User: The target is a ParB/Sulfiredoxin domain-containing protein from Pseudomonadota.

Target sequence: MRKQYHFRKVENDTYIWDVDNLVAFTQHFKVKEIPLSDIQELEEAYWYPDTHPTTQNILEHMQLIQQADFTYPIILCSQGRLMDGMHRVGKAKILGKDTISAVQFEIDPQADFINVDENDLIYDD

Starting minibinder: QLDLTYAQAALRKPELSPKDRNQLQKLYYFVADNPEELSPSAQRRIEAIEAEYRDRPVDAASEREFLEQIVQAIADGQNQ

The predicted pose of the binder on its target:
Amino acid sequence: MRKQYHFRKVENDTYIWDVDNLVAFTQHFKVKEIPLSDIQELEEAYWYPDTHPTTQNILEHMQLIQQADFTYPIILCSQGRLMDGMHRVGKAKILGKDTISAVQFEIDPQADFINVDENDLIYDD
Amino acid sequence: QLDLTYAQAALRKPELSPKDRNQLQKLYYFVADNPEELSPSAQRRIEAIEAEYRDRPVDAASEREFLEQIVQAIADGQNQ
């Protein structure tokens, strides 16, 4: 399983969640089907918000989308924003699905890190 | 009844380790999605605590206060 982090900018800070913790916190949540049209991130520059992706960047994500499976539900914050599962959302969209399995926080967990350089995060598990 | 031994011991420390914090969060998210494990009074108290914190900024002090109140609500409900 690939080590992953979720990033969110709040004012002048970058908040970072360890996706392994998000999965652990939500393992007993009731799964619901949500419309793909509710996933705002499909209409946003999710992976490259401040840059133009190269062709290589796009191909790497396309490979991850092709390899995605629907074993785990996507994870939404209390505001309905995506915290984990963008490759699964992409795959569901490409396959022409109308909905995707999701879990959603009512109370968002505190970030695991604040303002830690992405290059200093641990990705080897 | 839920076993609160670890949670109560962790909250007696002056600071929570990352492991303690994660275990307390797991306890909270478990009861939030499994309210039938709680007495009715604990459920109502936890709902009130959630309402108070739903829109608050997330920081370490607020999270600890939230988790302390959650654990106390569970404990008090189990003693009724």
């Amino acid at each position: 399983m690939r080590k992953q982090y979720h990033f969110r900018k709040v004012e002048n800070d970058t908040y970072i969640w360890d996706v392994d913790n998000l999965v652990a916190f939500t393992q007993h949540f009731k799964v619901k089907e949500i419309p793909l049209s509710d996933i705002q991130e499909l209409e946003e520059a999710y992976w490259y918000p401040d840059t133009h992706p190269t062709t290589q960047n796009i191909l790497e994500h396309m490979q991850l989308i092709q390899q995605a499976d629907f074993t785990y539900p996507i994870i939404l914050c209390s505001q309905g924003r995506l915290m984990d599962g963008m490759h699964r959302v992409g795959k569901a969209k490409i396959l022409g699905k109308d909905t995707i399995s999701a879990v959603q926080f009512e109370i968002d967990p505190q970030a695991d890190f604040i303002n830690v350089d992405e290059n200093d995060l641990i990705y080897d598990d | 009844q839920l076993d609160l031994t670890y949670a109560q011991a962790a909250l007696r420390k002056p600071e929570l380790s990352p492991k303690d914090r994660n275990q307390l969060q797991k306890l909270y998210y478990f009861v939030a999605d499994n309210p039938e494990e709680l007495s009715p009074s604990a459920q109502r108290r936890i709902e009130a605590i959630e309402a108070e914190y739903r829109d608050r900024p997330v920081d370490a002090a607020s999270e600890r206060e939230f988790l302390e109140q959650i654990v106390q609500a569970i404990a008090d409900g189990q003693n009724q």

All structures and outcomes come from comparing computed predictions, not from measurement.

What happens when binder Glu63 goes to Thr?

Advisor: Glu63, in helix 4, rests against target Gln110. The variant ranks far better and becomes the parent sequence. Thr keeps that contact, while binder Gln25 gains contact with target Pro109 and a hydrogen bond to the Gln110 backbone. A shorter, uncharged side chain may let this stretch settle closer.

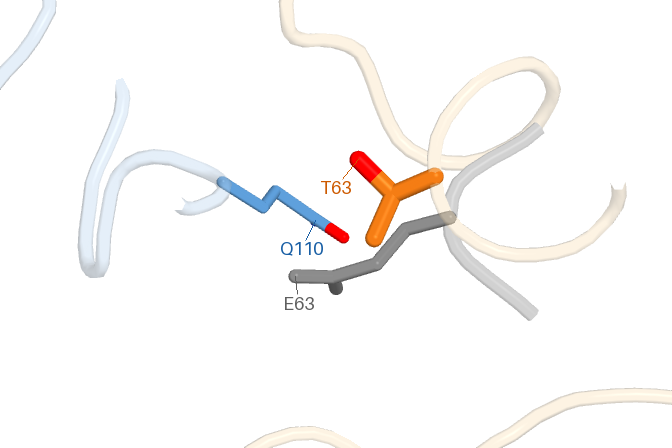
Glu63 to Thr beside target Gln110, with the old side chain gray, the new one orange and target residues blue. Only one of the repeated predictions is pictured each time, with dashes for its possible hydrogen bonds; the discussion ignores those that don't recur across predictions.

User: What about binder Val58 to Pro?

Advisor: This loop valine touches target Asp108, Pro109 and Gln110. The step ranks far worse, so Val stays. The binder adopts a different pose, with Pro58 against target Ile107. Proline restricts the backbone, which this sequence may accommodate poorly.

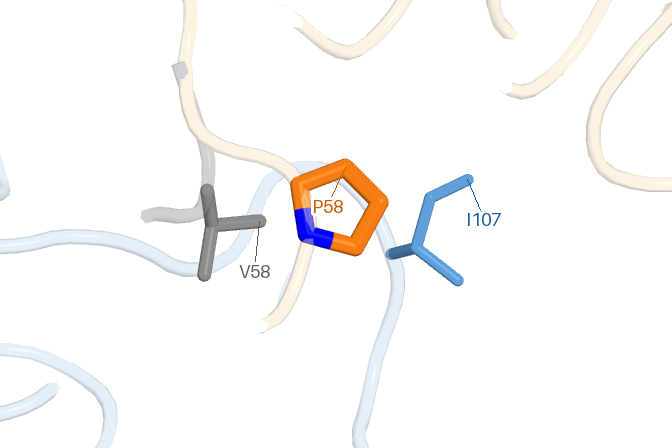
Val58 to Pro near target Ile107, with the old binder laid onto the new pose.

User: And binder Tyr29 to Met?

Advisor: From helix 2, Tyr29 contacts target Phe25, Phe29, Phe105 and Pro109 and hydrogen bonds to the Ile107 backbone. Met ranks far worse and is dropped. It still reaches the phenylalanines but loses Pro109 and the hydrogen bond, suggesting that this site suits a ring with a polar tip.

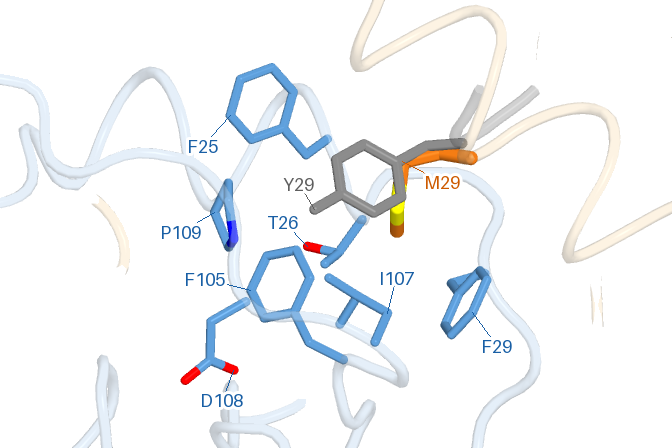
Tyr29 to Met among target Phe25, Phe29, Phe105, Ile107 and Pro109.

User: How does binder Gln25 to Trp fare?

Advisor: Gln25, in helix 2, lies against target Phe25 and Pro109 and hydrogen bonds to the Gln110 backbone. The substitution ranks worse, so Gln remains. Trp keeps the packing and adds target Ile107, but that apparently cannot repay the lost hydrogen bond.

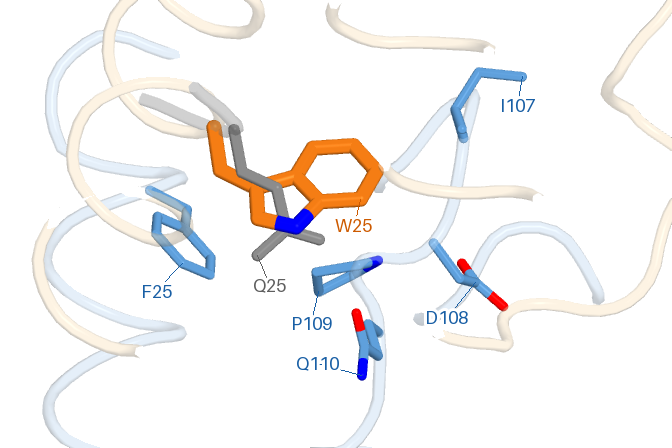
Gln25 to Trp with target Phe25, Ile107, Pro109 and Gln110.

User: What does binder Ala60 to Asp do?

Advisor: Ala60, in helix 4, only grazes target Gln110. With Asp the design ranks worse, and the parent sequence stands. Binder Asp60 and Thr63 both hydrogen bond to Gln110, while binder Val58 loses target Asp108. The cost of stripping water from a carboxylate may outweigh the new bonds.

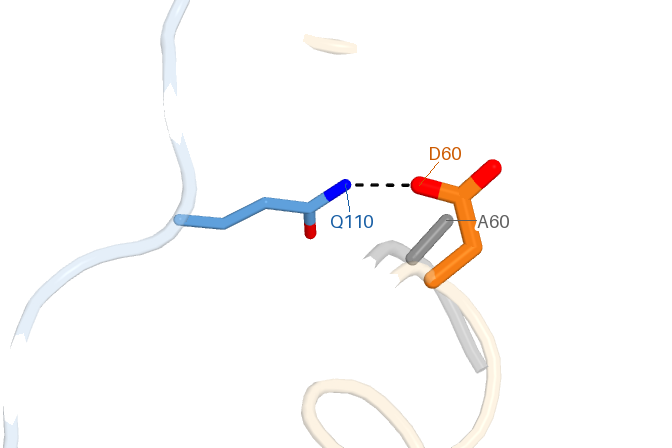
Ala60 to Asp beside target Gln110.

User: And binder Glu50 to Gln?

Advisor: Glu50, in helix 3, sits near another negative charge, target Glu106. The ranking is about the same, and Glu is retained. Gln lies against Glu106 without the repulsion, but binder Val58 loses target Gln110. Perhaps the effects cancel, or the repulsion is mild.

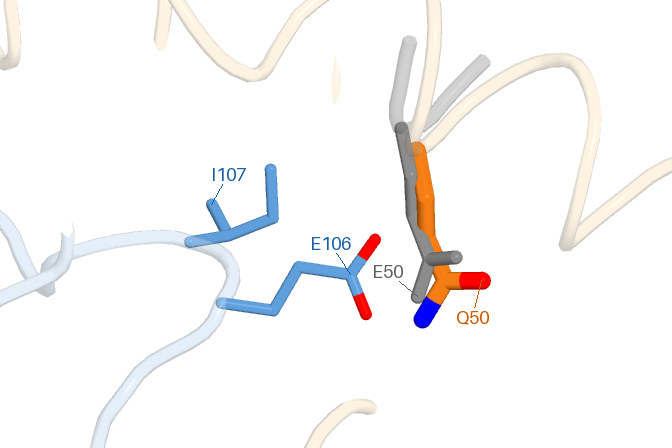
Glu50 to Gln near target Glu106 and Ile107.

User: What about binder Gln23 to Glu together with Val58 to Pro?

Advisor: Gln23, in helix 2, has no lasting target contact, while Val58 touches target Asp108, Pro109 and Gln110. The pair ranks better, and both enter the parent sequence. Glu23 also lacks a steady partner, but Pro58 now lies against target Tyr15 and Trp17 and forms a backbone hydrogen bond with Ala111. Proline's ring suits aromatic faces, which may help. Since Pro alone ranks far worse, the gain belongs to the pair, and the contacts do not explain Glu23's role.

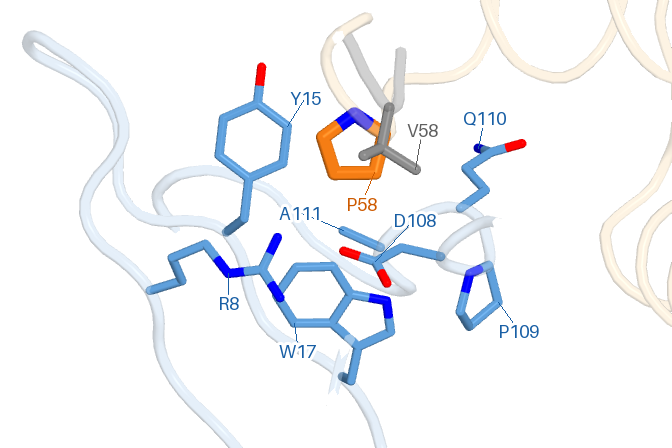
Val58 to Pro with target Tyr15, Trp17 and Asp108 through Ala111.

User: What follows from binder Pro58 to Arg?

Advisor: Pro58 has those contacts with target Tyr15, Trp17 and Ala111. Arg ranks worse and is set aside. It trades them for a hydrogen bond to the target's Asp108 backbone, seemingly a poor exchange in this parent sequence.

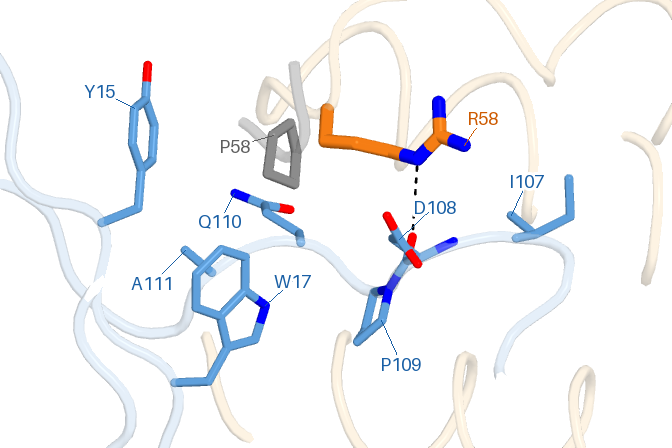
Pro58 to Arg with target Tyr15, Trp17, Asp108 and Ala111.

User: And binder Asp33 to Ser with Pro58 to Lys?

Advisor: Asp33, in helix 2, skims target His28, Phe29 and Lys30, and Pro58 meets target Tyr15, Trp17 and Ala111. This step ranks far worse, so neither substitution is kept. The pose shifts: Ser33 touches His28, Lys58 hardly reaches target Glu106, and binder Arg21 loses its salt bridge to target Asp112. Losing the loop's hold may contribute, but neither substitution is tested alone.

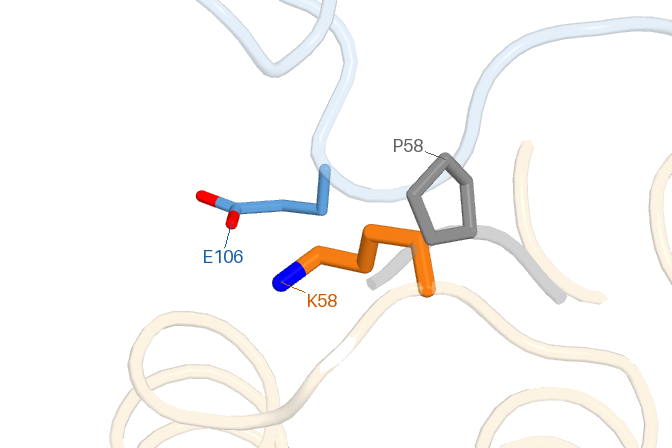
Pro58 to Lys near target Glu106, with the old binder laid onto the new pose.

User: How about binder Asp33 to Ala?

Advisor: Asp33 makes only glancing contact with target His28, Phe29 and Lys30. Ala ranks better and joins the parent sequence. It nestles against His28 and Phe29, probably because a methyl group suits these rings more than a charge does. Alanine also favors helices.

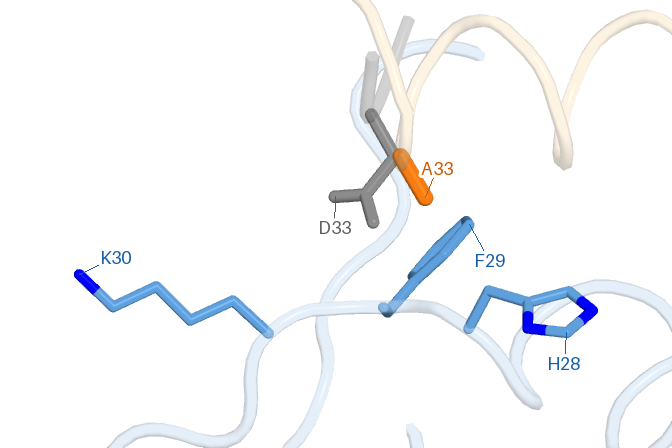
Asp33 to Ala beside target His28, Phe29 and Lys30.

User: And binder Asp55 to Asn?

Advisor: This loop residue just brushes target Gln79. The variant ranks about level, so Asp stays. Asn brushes Gln79 too, suggesting that charge matters little here.

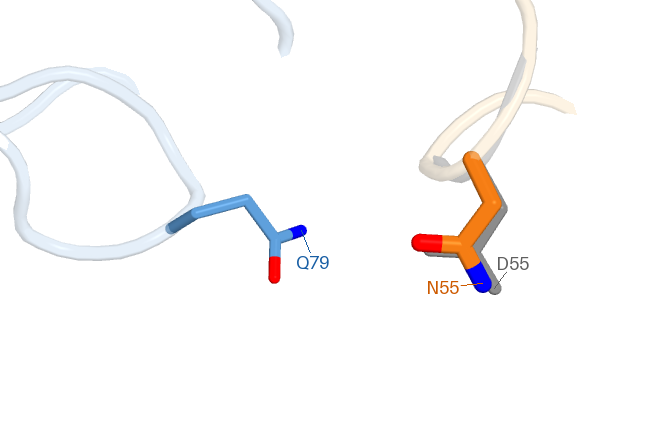
Asp55 to Asn near target Gln79.

User: What happens with binder Arg21 to His?

Advisor: Arg21, in helix 2, touches target Gln110 and forms a salt bridge with Asp112. The ranking hardly moves, and Arg is retained. His gives up the bridge but keeps the Gln110 contact and adds a hydrogen bond there, which may compensate.

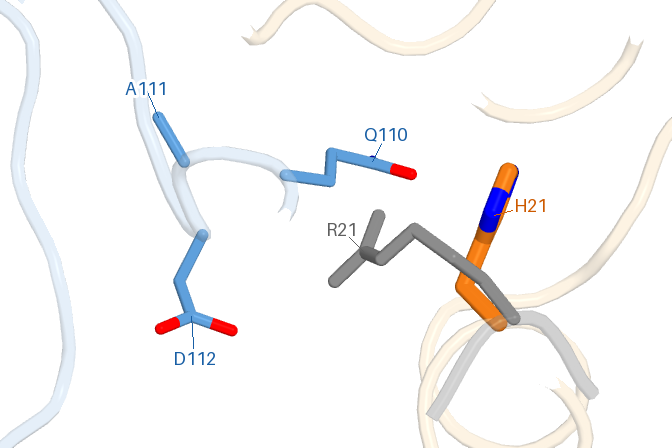
Arg21 to His with target Gln110, Ala111 and Asp112.

User: And binder Tyr28 to Met?

Advisor: Tyr28, in helix 2, leans on target Ile107. The substitution ranks far worse and is discarded. The prediction cannot place this variant reliably, so its contacts are unknown. The broad ring may provide support that flexible Met cannot.

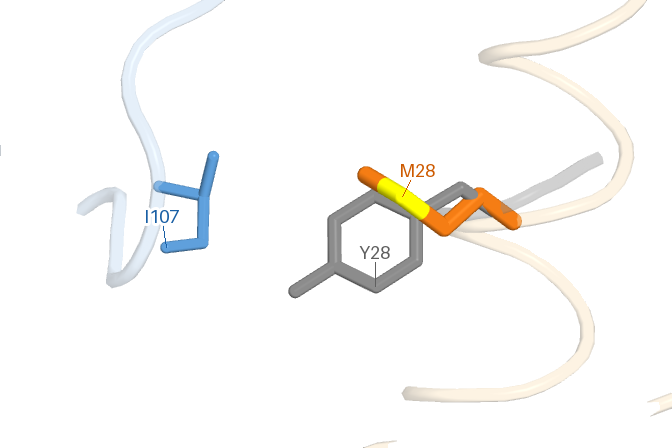
Tyr28 to Met near target Ile107, with the variant laid onto the earlier design's pose.

User: What does binder Pro58 to Arg do with Ala33 present?

Advisor: Pro58 still meets target Tyr15, Trp17 and Ala111. This time Arg ranks about the same, and Pro stays. Arg again hydrogen bonds to the target's Asp108 backbone but also packs against that residue, and binder Asn22 gains a hydrogen bond to target Asp112. These additions may offset the loss seen earlier.

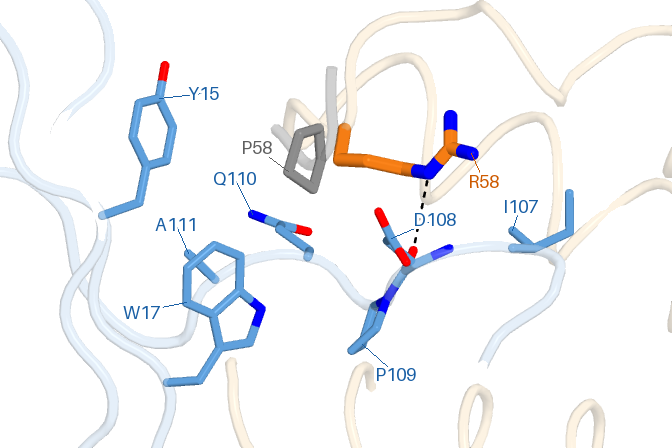
Pro58 to Arg among target Tyr15, Trp17 and Ile107 through Ala111.

User: How about binder Asp59 to Asn?

Advisor: Asp59, in the loop, lightly touches target Tyr15 and Gln110. The two versions rank alike, leaving the parent sequence unchanged. Asn makes the same faint contacts, so the charge probably contributes little.

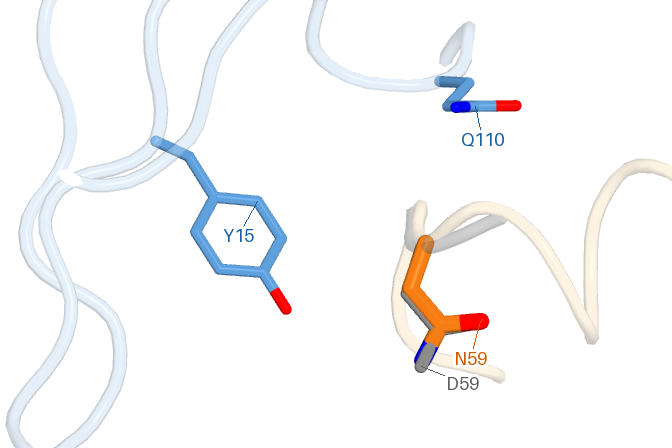
Asp59 to Asn near target Tyr15 and Gln110.

User: And binder Pro57 to Ile?

Advisor: This loop proline has no consistent target partner. The ranking is essentially unchanged, so Pro remains. Ile reaches target Tyr15, but binder Pro58 leaves target Tyr15, Trp17 and Ala111 for Asp108 and Pro109, apparently an even trade.

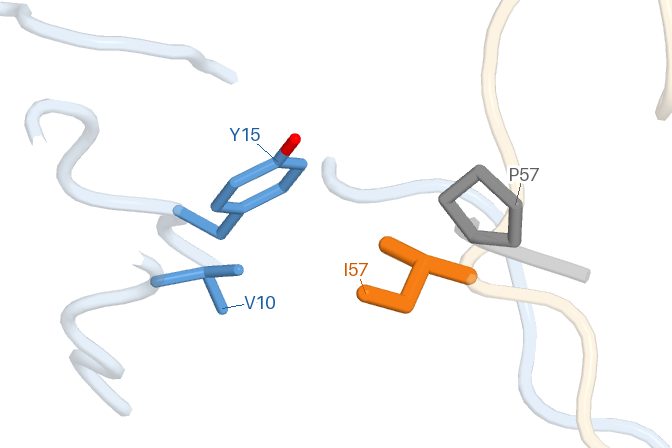
Pro57 to Ile near target Val10 and Tyr15.

User: Which design is best overall?

Advisor: The one carrying binder Gln23 to Glu, Asp33 to Ala, Val58 to Pro and Glu63 to Thr. It ranks far better than the start, and its interface is predicted with confidence.

Final sequence: QLDLTYAQAALRKPELSPKDRNELQKLYYFVAANPEELSPSAQRRIEAIEAEYRDRPPDAASTREFLEQIVQAIADGQNQ

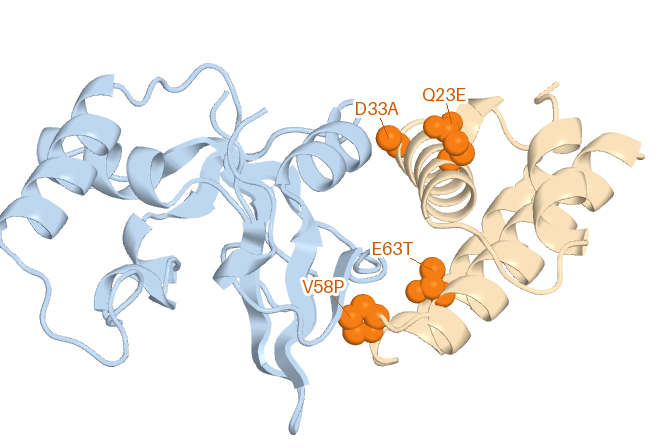
The whole final complex, with the target pale blue, the binder pale orange and side chains that differ from the start as orange spheres.

User: What does this target want from a binder?

Advisor: The predictions favor a helix covering the target's Phe25, Phe29, Phe105, Ile107 and Pro109 while hydrogen bonding to nearby backbone. On the binder, that means tyrosine rings at 28 and 29, a glutamine amide at 25 and a small, nonpolar Ala at 33. In helix 4, they prefer short, neutral Thr63 and Ala60 to acidic replacements.

Binder position 58 depends on context. Pro against target Tyr15 and Trp17 is favored together with binder Glu23, and Arg matches it only once binder Ala33 is present. Binder positions 21, 50, 55, 57 and 59 tolerate the substitutions tried.

The predictions argue against Met in place of either interface tyrosine, Trp at 25, and Ser33 combined with Lys58. They favor preserving helix 2's aromatic packing and its hydrogen bonds to the target backbone over simply adding contacts.